# Fitting a minibinder to formyltetrahydrofolate deformylase

An exposed β-strand poses a double chemical problem: its backbone needs hydrogen-bond partners, while the nonpolar side chains around it need shelter from water. This site on formyltetrahydrofolate deformylase from Enterobacterales presented such a strand, with charged residues nearby, to a 66-residue minibinder. All structures here were modeled, and every effect on binding is a prediction rather than a measurement.

Target sequence: MSQPVIQRKVLRTICPDAKGLIAKITNICYKHQLNIIQNNEFVDHLTGRFFMRTELEGIFNDETLLADLDGALPSGSERELTVSGRQRIVVLVTKEAHCLGDLLMKSAFGGLDVEIAAVIGNHPTLQSLVERFDIPFALVSHEGISREEHDAAMVAEIKKHAPDYVVLAKYMRILTPEFISHFPN

Starting binder: NDDDEAEAILPQLLEADPMWYELLSLFGRPLAAEIVGNVVTARIRADDDPDDEFDVTIIVFPPPNR

Predicted structure:
Amino acid sequence: MSQPVIQRKVLRTICPDAKGLIAKITNICYKHQLNIIQNNEFVDHLTGRFFMRTELEGIFNDETLLADLDGALPSGSERELTVSGRQRIVVLVTKEAHCLGDLLMKSAFGGLDVEIAAVIGNHPTLQSLVERFDIPFALVSHEGISREEHDAAMVAEIKKHAPDYVVLAKYMRILTPEFISHFPN
Amino acid sequence: NDDDEAEAILPQLLEADPMWYELLSLFGRPLAAEIVGNVVTARIRADDDPDDEFDVTIIVFPPPNR
């Protein structure tokens, strides 16, 4: 009944730059029968450090994969394996259209594979713009309620969408330690 | 250190989570950034208007581990 699940994960490695790092990392991935969906790397020549991001698909045994990497990578290397997926964001806005419009266009037409799960605003001004991109808009008005009540309503609306990131553009100093405390530990 | 220039902060951002850099880059070129816990605050210069600078805040919402 229960079966191994095909997953997508991202392997990030940071190493002192050395010959053959790409081959070492990719050969270990093949040994573990993982499919490489995408691979990007760069070297910071100022610090002599190698960075690599490898998106993998298959059936994972995280412990043995990471142990093999530790055995092959240079001393001082770091590696991390996380669950991959299209990143989901919630965007908070007030009245300013410029940053939101740029984001909507980039998300819709290229660049980063990002899902905008919702836009939340405290004014209705931008609702029609957001909805033209088939994205939900939620109005959480601050009128007639305390700041604490508005913050709680905003947190509740954000959590409905289970985002990976909350993005605020031109939200100058609206974030208090109390507001931030609602998101993680 | 608090006195570091924007260029010195950018490699640190790439090390911590390249997704933060990708998200910030949607808005323009990051000039300076500060990471405190799960919150990134950055000053952005728009690609289309070099006189348009603004702040972006990204909060990493912790997903369930899988």

Each mutant was made from the best design so far and compared with it. Edits always refer to the binder.

## The paired strand and the first helix

With I58F, the binder was predicted to bind worse. Binder I58 lay in the third strand, which paired with the target backbone, and its side chain rested against target Y165. The mutant could not be placed reliably on the target, so crowding by the larger ring was only a possible explanation.

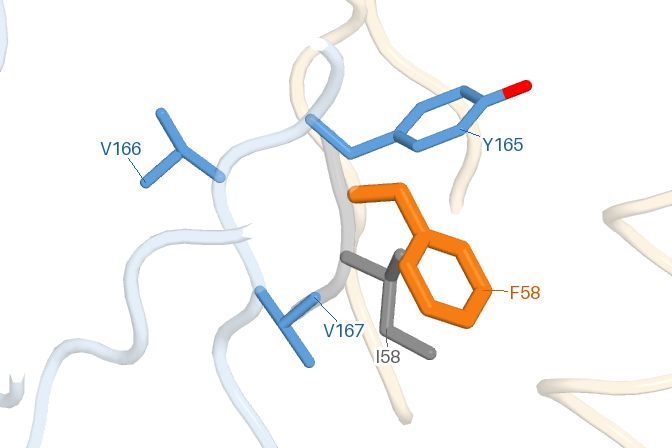
I58F beside target Y165, V166 and V167, with the old side chain gray, the new one orange and target residues blue. Dashes in these pictures mark polar contacts in a single prediction; a bond that most other predictions lack is treated as absent in the text.

Mutant F61L enhanced predicted binding and was carried forward. In the loop just past the strand, leucine kept phenylalanine's contacts with target P163, V166 and F183 and the backbone hydrogen bond to target D164, while leaving target K159 and reaching Y165. The binder shifted, and its F27 lost touch with target L103. The smaller side chain may have let the strand's end settle more comfortably.

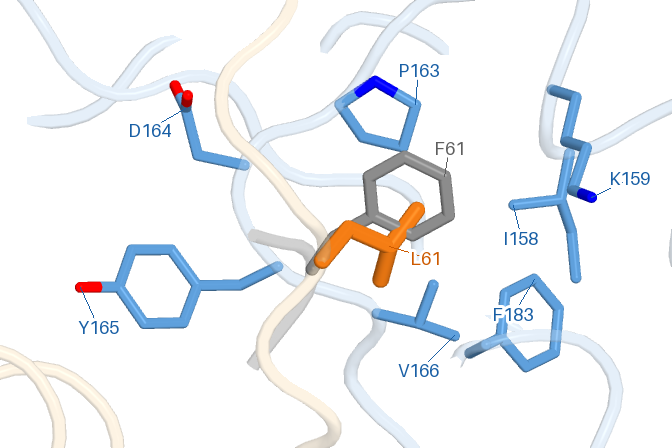
F61L among target K159, P163, D164, Y165, V166 and F183.

The P11A mutant was expected to bind far more tightly than the best design so far, and the edit was kept. Proline, in the first helix, had touched target F42, D44 and F51, whereas alanine made no consistent contact in this model. Second-helix packing also rearranged, returning binder F27 to target L103. Because proline disrupts helical hydrogen bonding and alanine favors it, the gain plausibly came from a better-formed helix with little bulk at this spot.

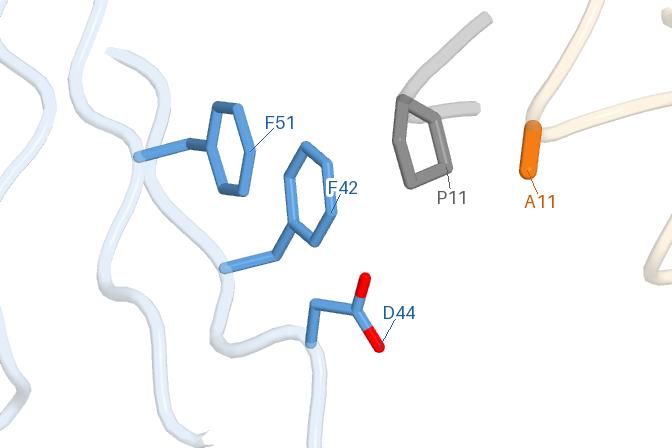
P11A opposite target F42, D44 and F51.

As for D52F+L61M, the binder ended up with weaker predicted binding. Binder D52, in a loop, had formed a salt bridge with target K170; phenylalanine instead lay against target H98, C99 and K170. Methionine kept leucine's partners and added packing with target I158, D164 and V166. The extra packing may not have repaid the lost charge pair, although neither edit was tested alone.

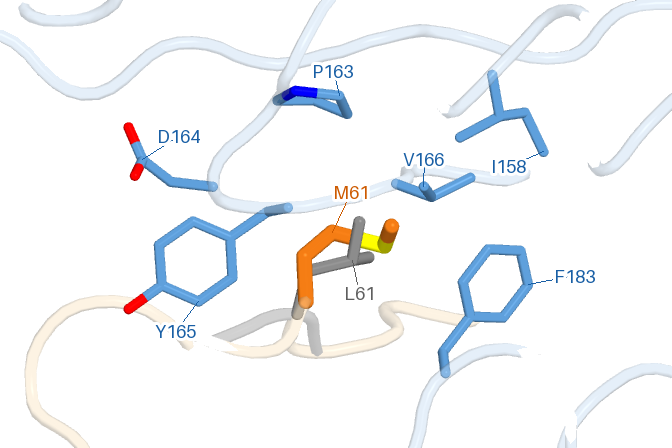
L61M near target I158, P163, D164, Y165, V166 and F183.

Mutant E15P+T57P greatly diminished computed binding. In the first helix, binder E15 had no regular partner at this stage, and its replacement touched target Y165. In the strand, proline retained threonine's contacts with target L168 and L175, including a backbone hydrogen bond to L168. Elsewhere, binder L14 parted from target F42 and binder F27 from target A169. Proline lacks an amide hydrogen and could have distorted either helix or strand; the effects could not be separated.

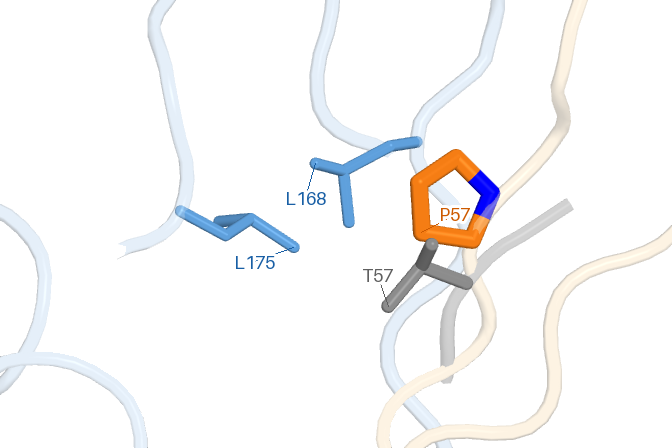
T57P alongside target L168 and L175.

## The second helix

The L26A mutant was predicted to bind about as well as the best design so far, which stayed unchanged. Leucine had leaned on target L103 and K106, while alanine touched target L112 and made a backbone hydrogen bond to K106. Binder L23 picked up target Y165 and V167, suggesting that neighboring packing compensated for the shorter side chain.

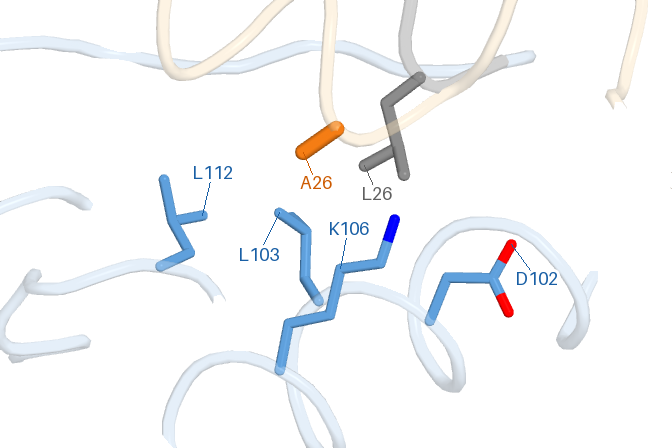
L26A near target D102, L103, K106 and L112.

With M19S, the binder ended up binding far worse in the model. Methionine had spanned target Q87, V114 and Y165. Serine reached only Y165, to which it hydrogen-bonded, and binder D17 lost its packing on that ring. A short polar group apparently could not replace a long, flexible, nonpolar one, even with a new hydrogen bond.

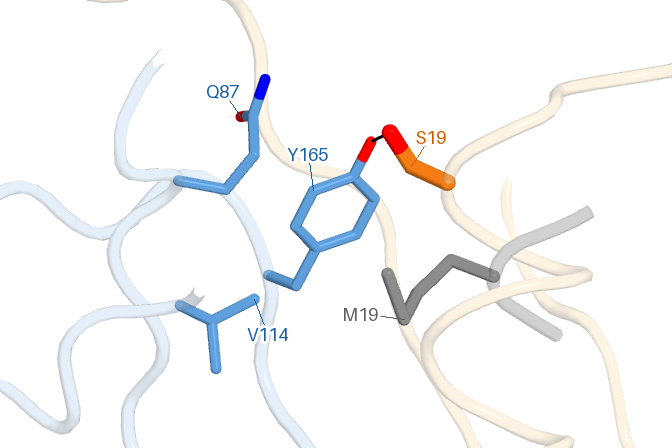
M19S facing target Q87, V114 and Y165.

## The loop beside target N185

Mutant G37Y sharply reduced predicted binding. The loop glycine had only grazed target N185, and the tyrosine version gave no dependable bound arrangement. Contacts therefore did not explain the loss, but glycine can adopt backbone angles that strain other residues, and this loop may have needed them.

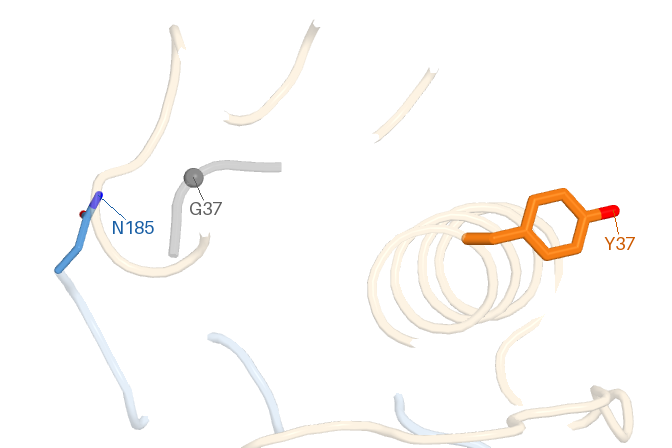
G37Y laid onto the earlier design's pose, next to target N185.

The N38W mutant was expected to bind far less tightly than the best design so far. Asparagine had touched target N185 and hydrogen-bonded to the backbone of target F183. Tryptophan kept only the N185 contact, while binder I59 lost target I180 and binder L61 lost target Y165. The bulky ring probably both removed a polar anchor and disturbed the neighboring strand.

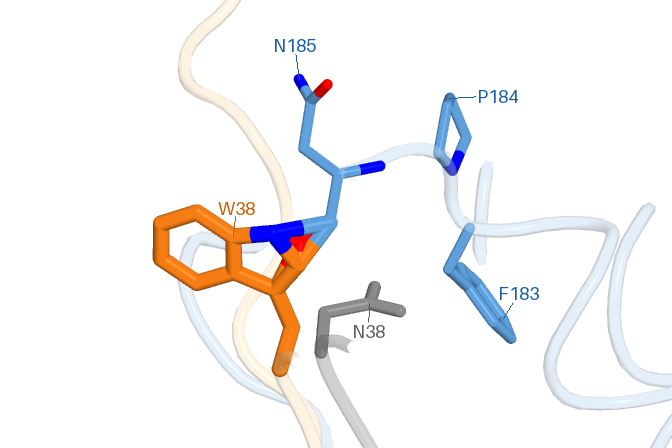
N38W beside target F183, P184 and N185.

## Side chains along the paired strand

As for V60F, predicted binding remained about the same, and the edit was not kept. Valine and phenylalanine both rested on target Y165, so the larger ring seemed to fit without finding a new partner.

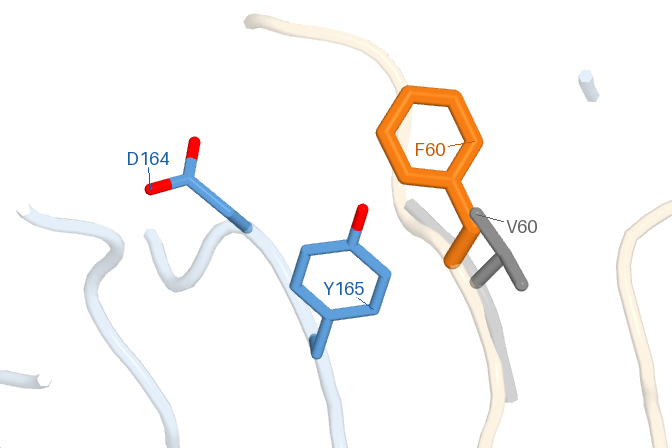
V60F next to target D164 and Y165.

Mutant E7D+V60R strengthened computed binding, and both edits were carried forward. In the first helix, glutamate had lacked a lasting contact, whereas the shorter aspartate met target F42. Arginine preserved valine's contact with target Y165, as its long side chain can lie along an aromatic ring. Binder N38 also gained a backbone hydrogen bond to target N185. Neither edit could be credited individually.

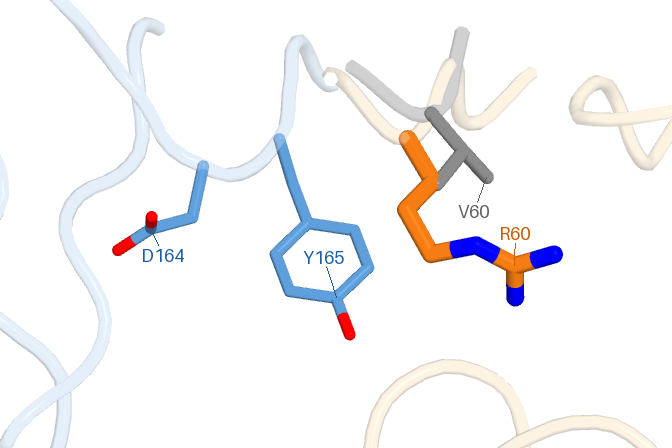
V60R next to target D164 and Y165.

The D55A mutant was predicted to roughly match the best design so far and was not adopted. Both residues made the same backbone-to-backbone hydrogen bond with target K170, which probably explained why the side chain mattered little. A new salt bridge from binder R66 to target D164 came with an approach to the like-charged target R88.

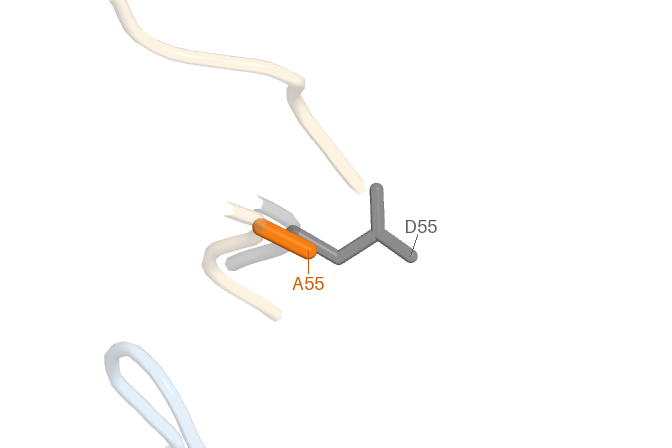
D55A, with no target residue close enough to be drawn.

## The charged surface facing the helices

With E15Q, the binder ended up with poorer predicted binding. In the best design so far, binder E15 now touched target I14, formed a backbone hydrogen bond with target R12 and made a salt bridge with target R49. Glutamine kept the I14 contact, lost the R12 bond and offered R49 only a neutral hydrogen bond. The negative charge thus appeared useful despite nearby target E78.

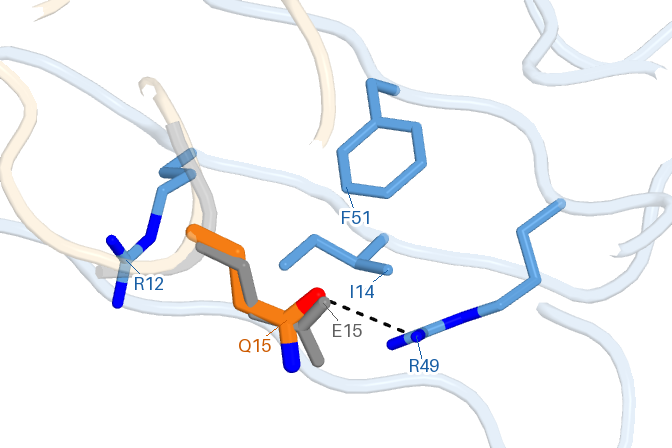
E15Q among target R12, I14, R49 and F51.

Mutant A11R diminished modeled binding. Alanine by now nestled against target D44 and F51. Arginine formed a salt bridge with D44 but lost F51, while binder L14 separated from target R12 and binder D4 from target H45. The long side chain likely displaced the first helix, costing more than the charge pair returned.

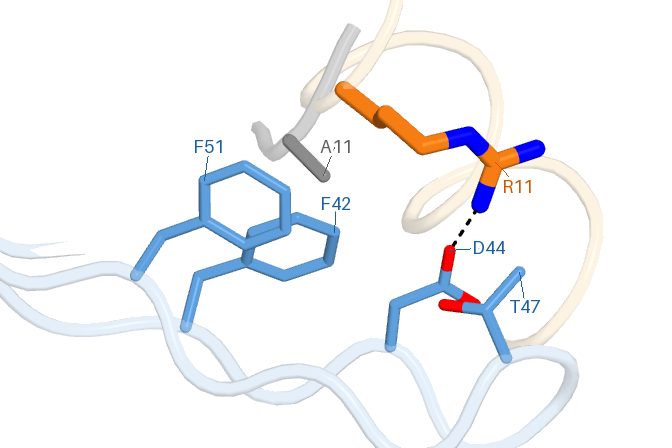
A11R opposite target F42, D44, T47 and F51.

The E22L mutant was expected to bind about as tightly as the best design so far and was set aside. In the second helix, glutamate had touched target L112 and formed a salt bridge with target R53; leucine kept only L112. That bridge may have contributed little once the cost of removing water from its charges was paid.

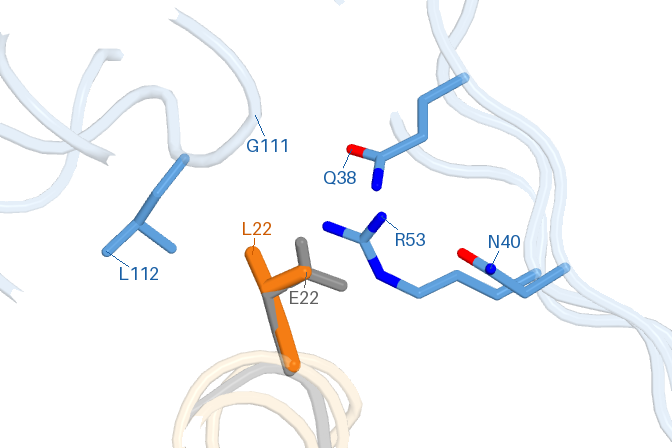
E22L near target Q38, N40, R53, G111 and L112.

## The interface as a whole

The best design overall carried E7D+P11A+V60R+F61L and was predicted to bind far better than the start, with a confidently modeled interface.

Final binder: NDDDEADAILAQLLEADPMWYELLSLFGRPLAAEIVGNVVTARIRADDDPDDEFDVTIIRLPPPNR

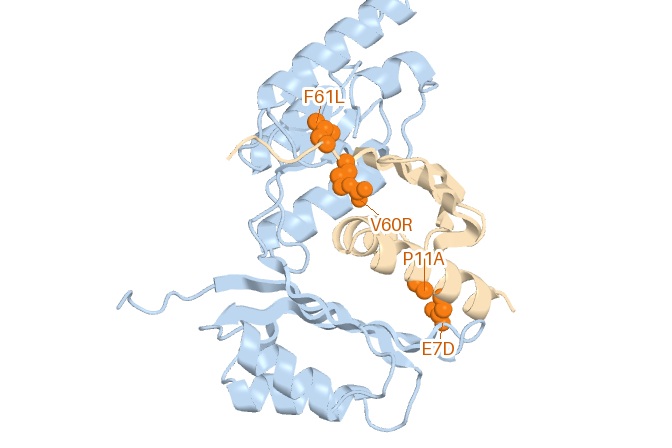
The final complex, with the target pale blue, the binder pale orange and side chains that differ from the start as orange spheres.

The predictions favor a binder whose backbone at positions 55, 57, 59 and 61 pairs with target K170, L168, V166 and D164. Around target Y165, they favor a long nonpolar side chain at binder position 19, and isoleucine at 58 and leucine at 61 over phenylalanine. Elsewhere on the binder, they prefer a small, helix-forming residue at 11, an acid at 15, glycine at 37 and a compact hydrogen-bonding residue at 38. Binder D7 and R60 are supported as a pair, while positions 22, 26, 55 and 60 tolerated the substitutions tried.

The models argue against proline in the first helix and possibly in the paired strand, and against bulk at binder positions 11, 37 and 38. They also caution against gaining a hydrogen bond or salt bridge at the expense of packing that already fits.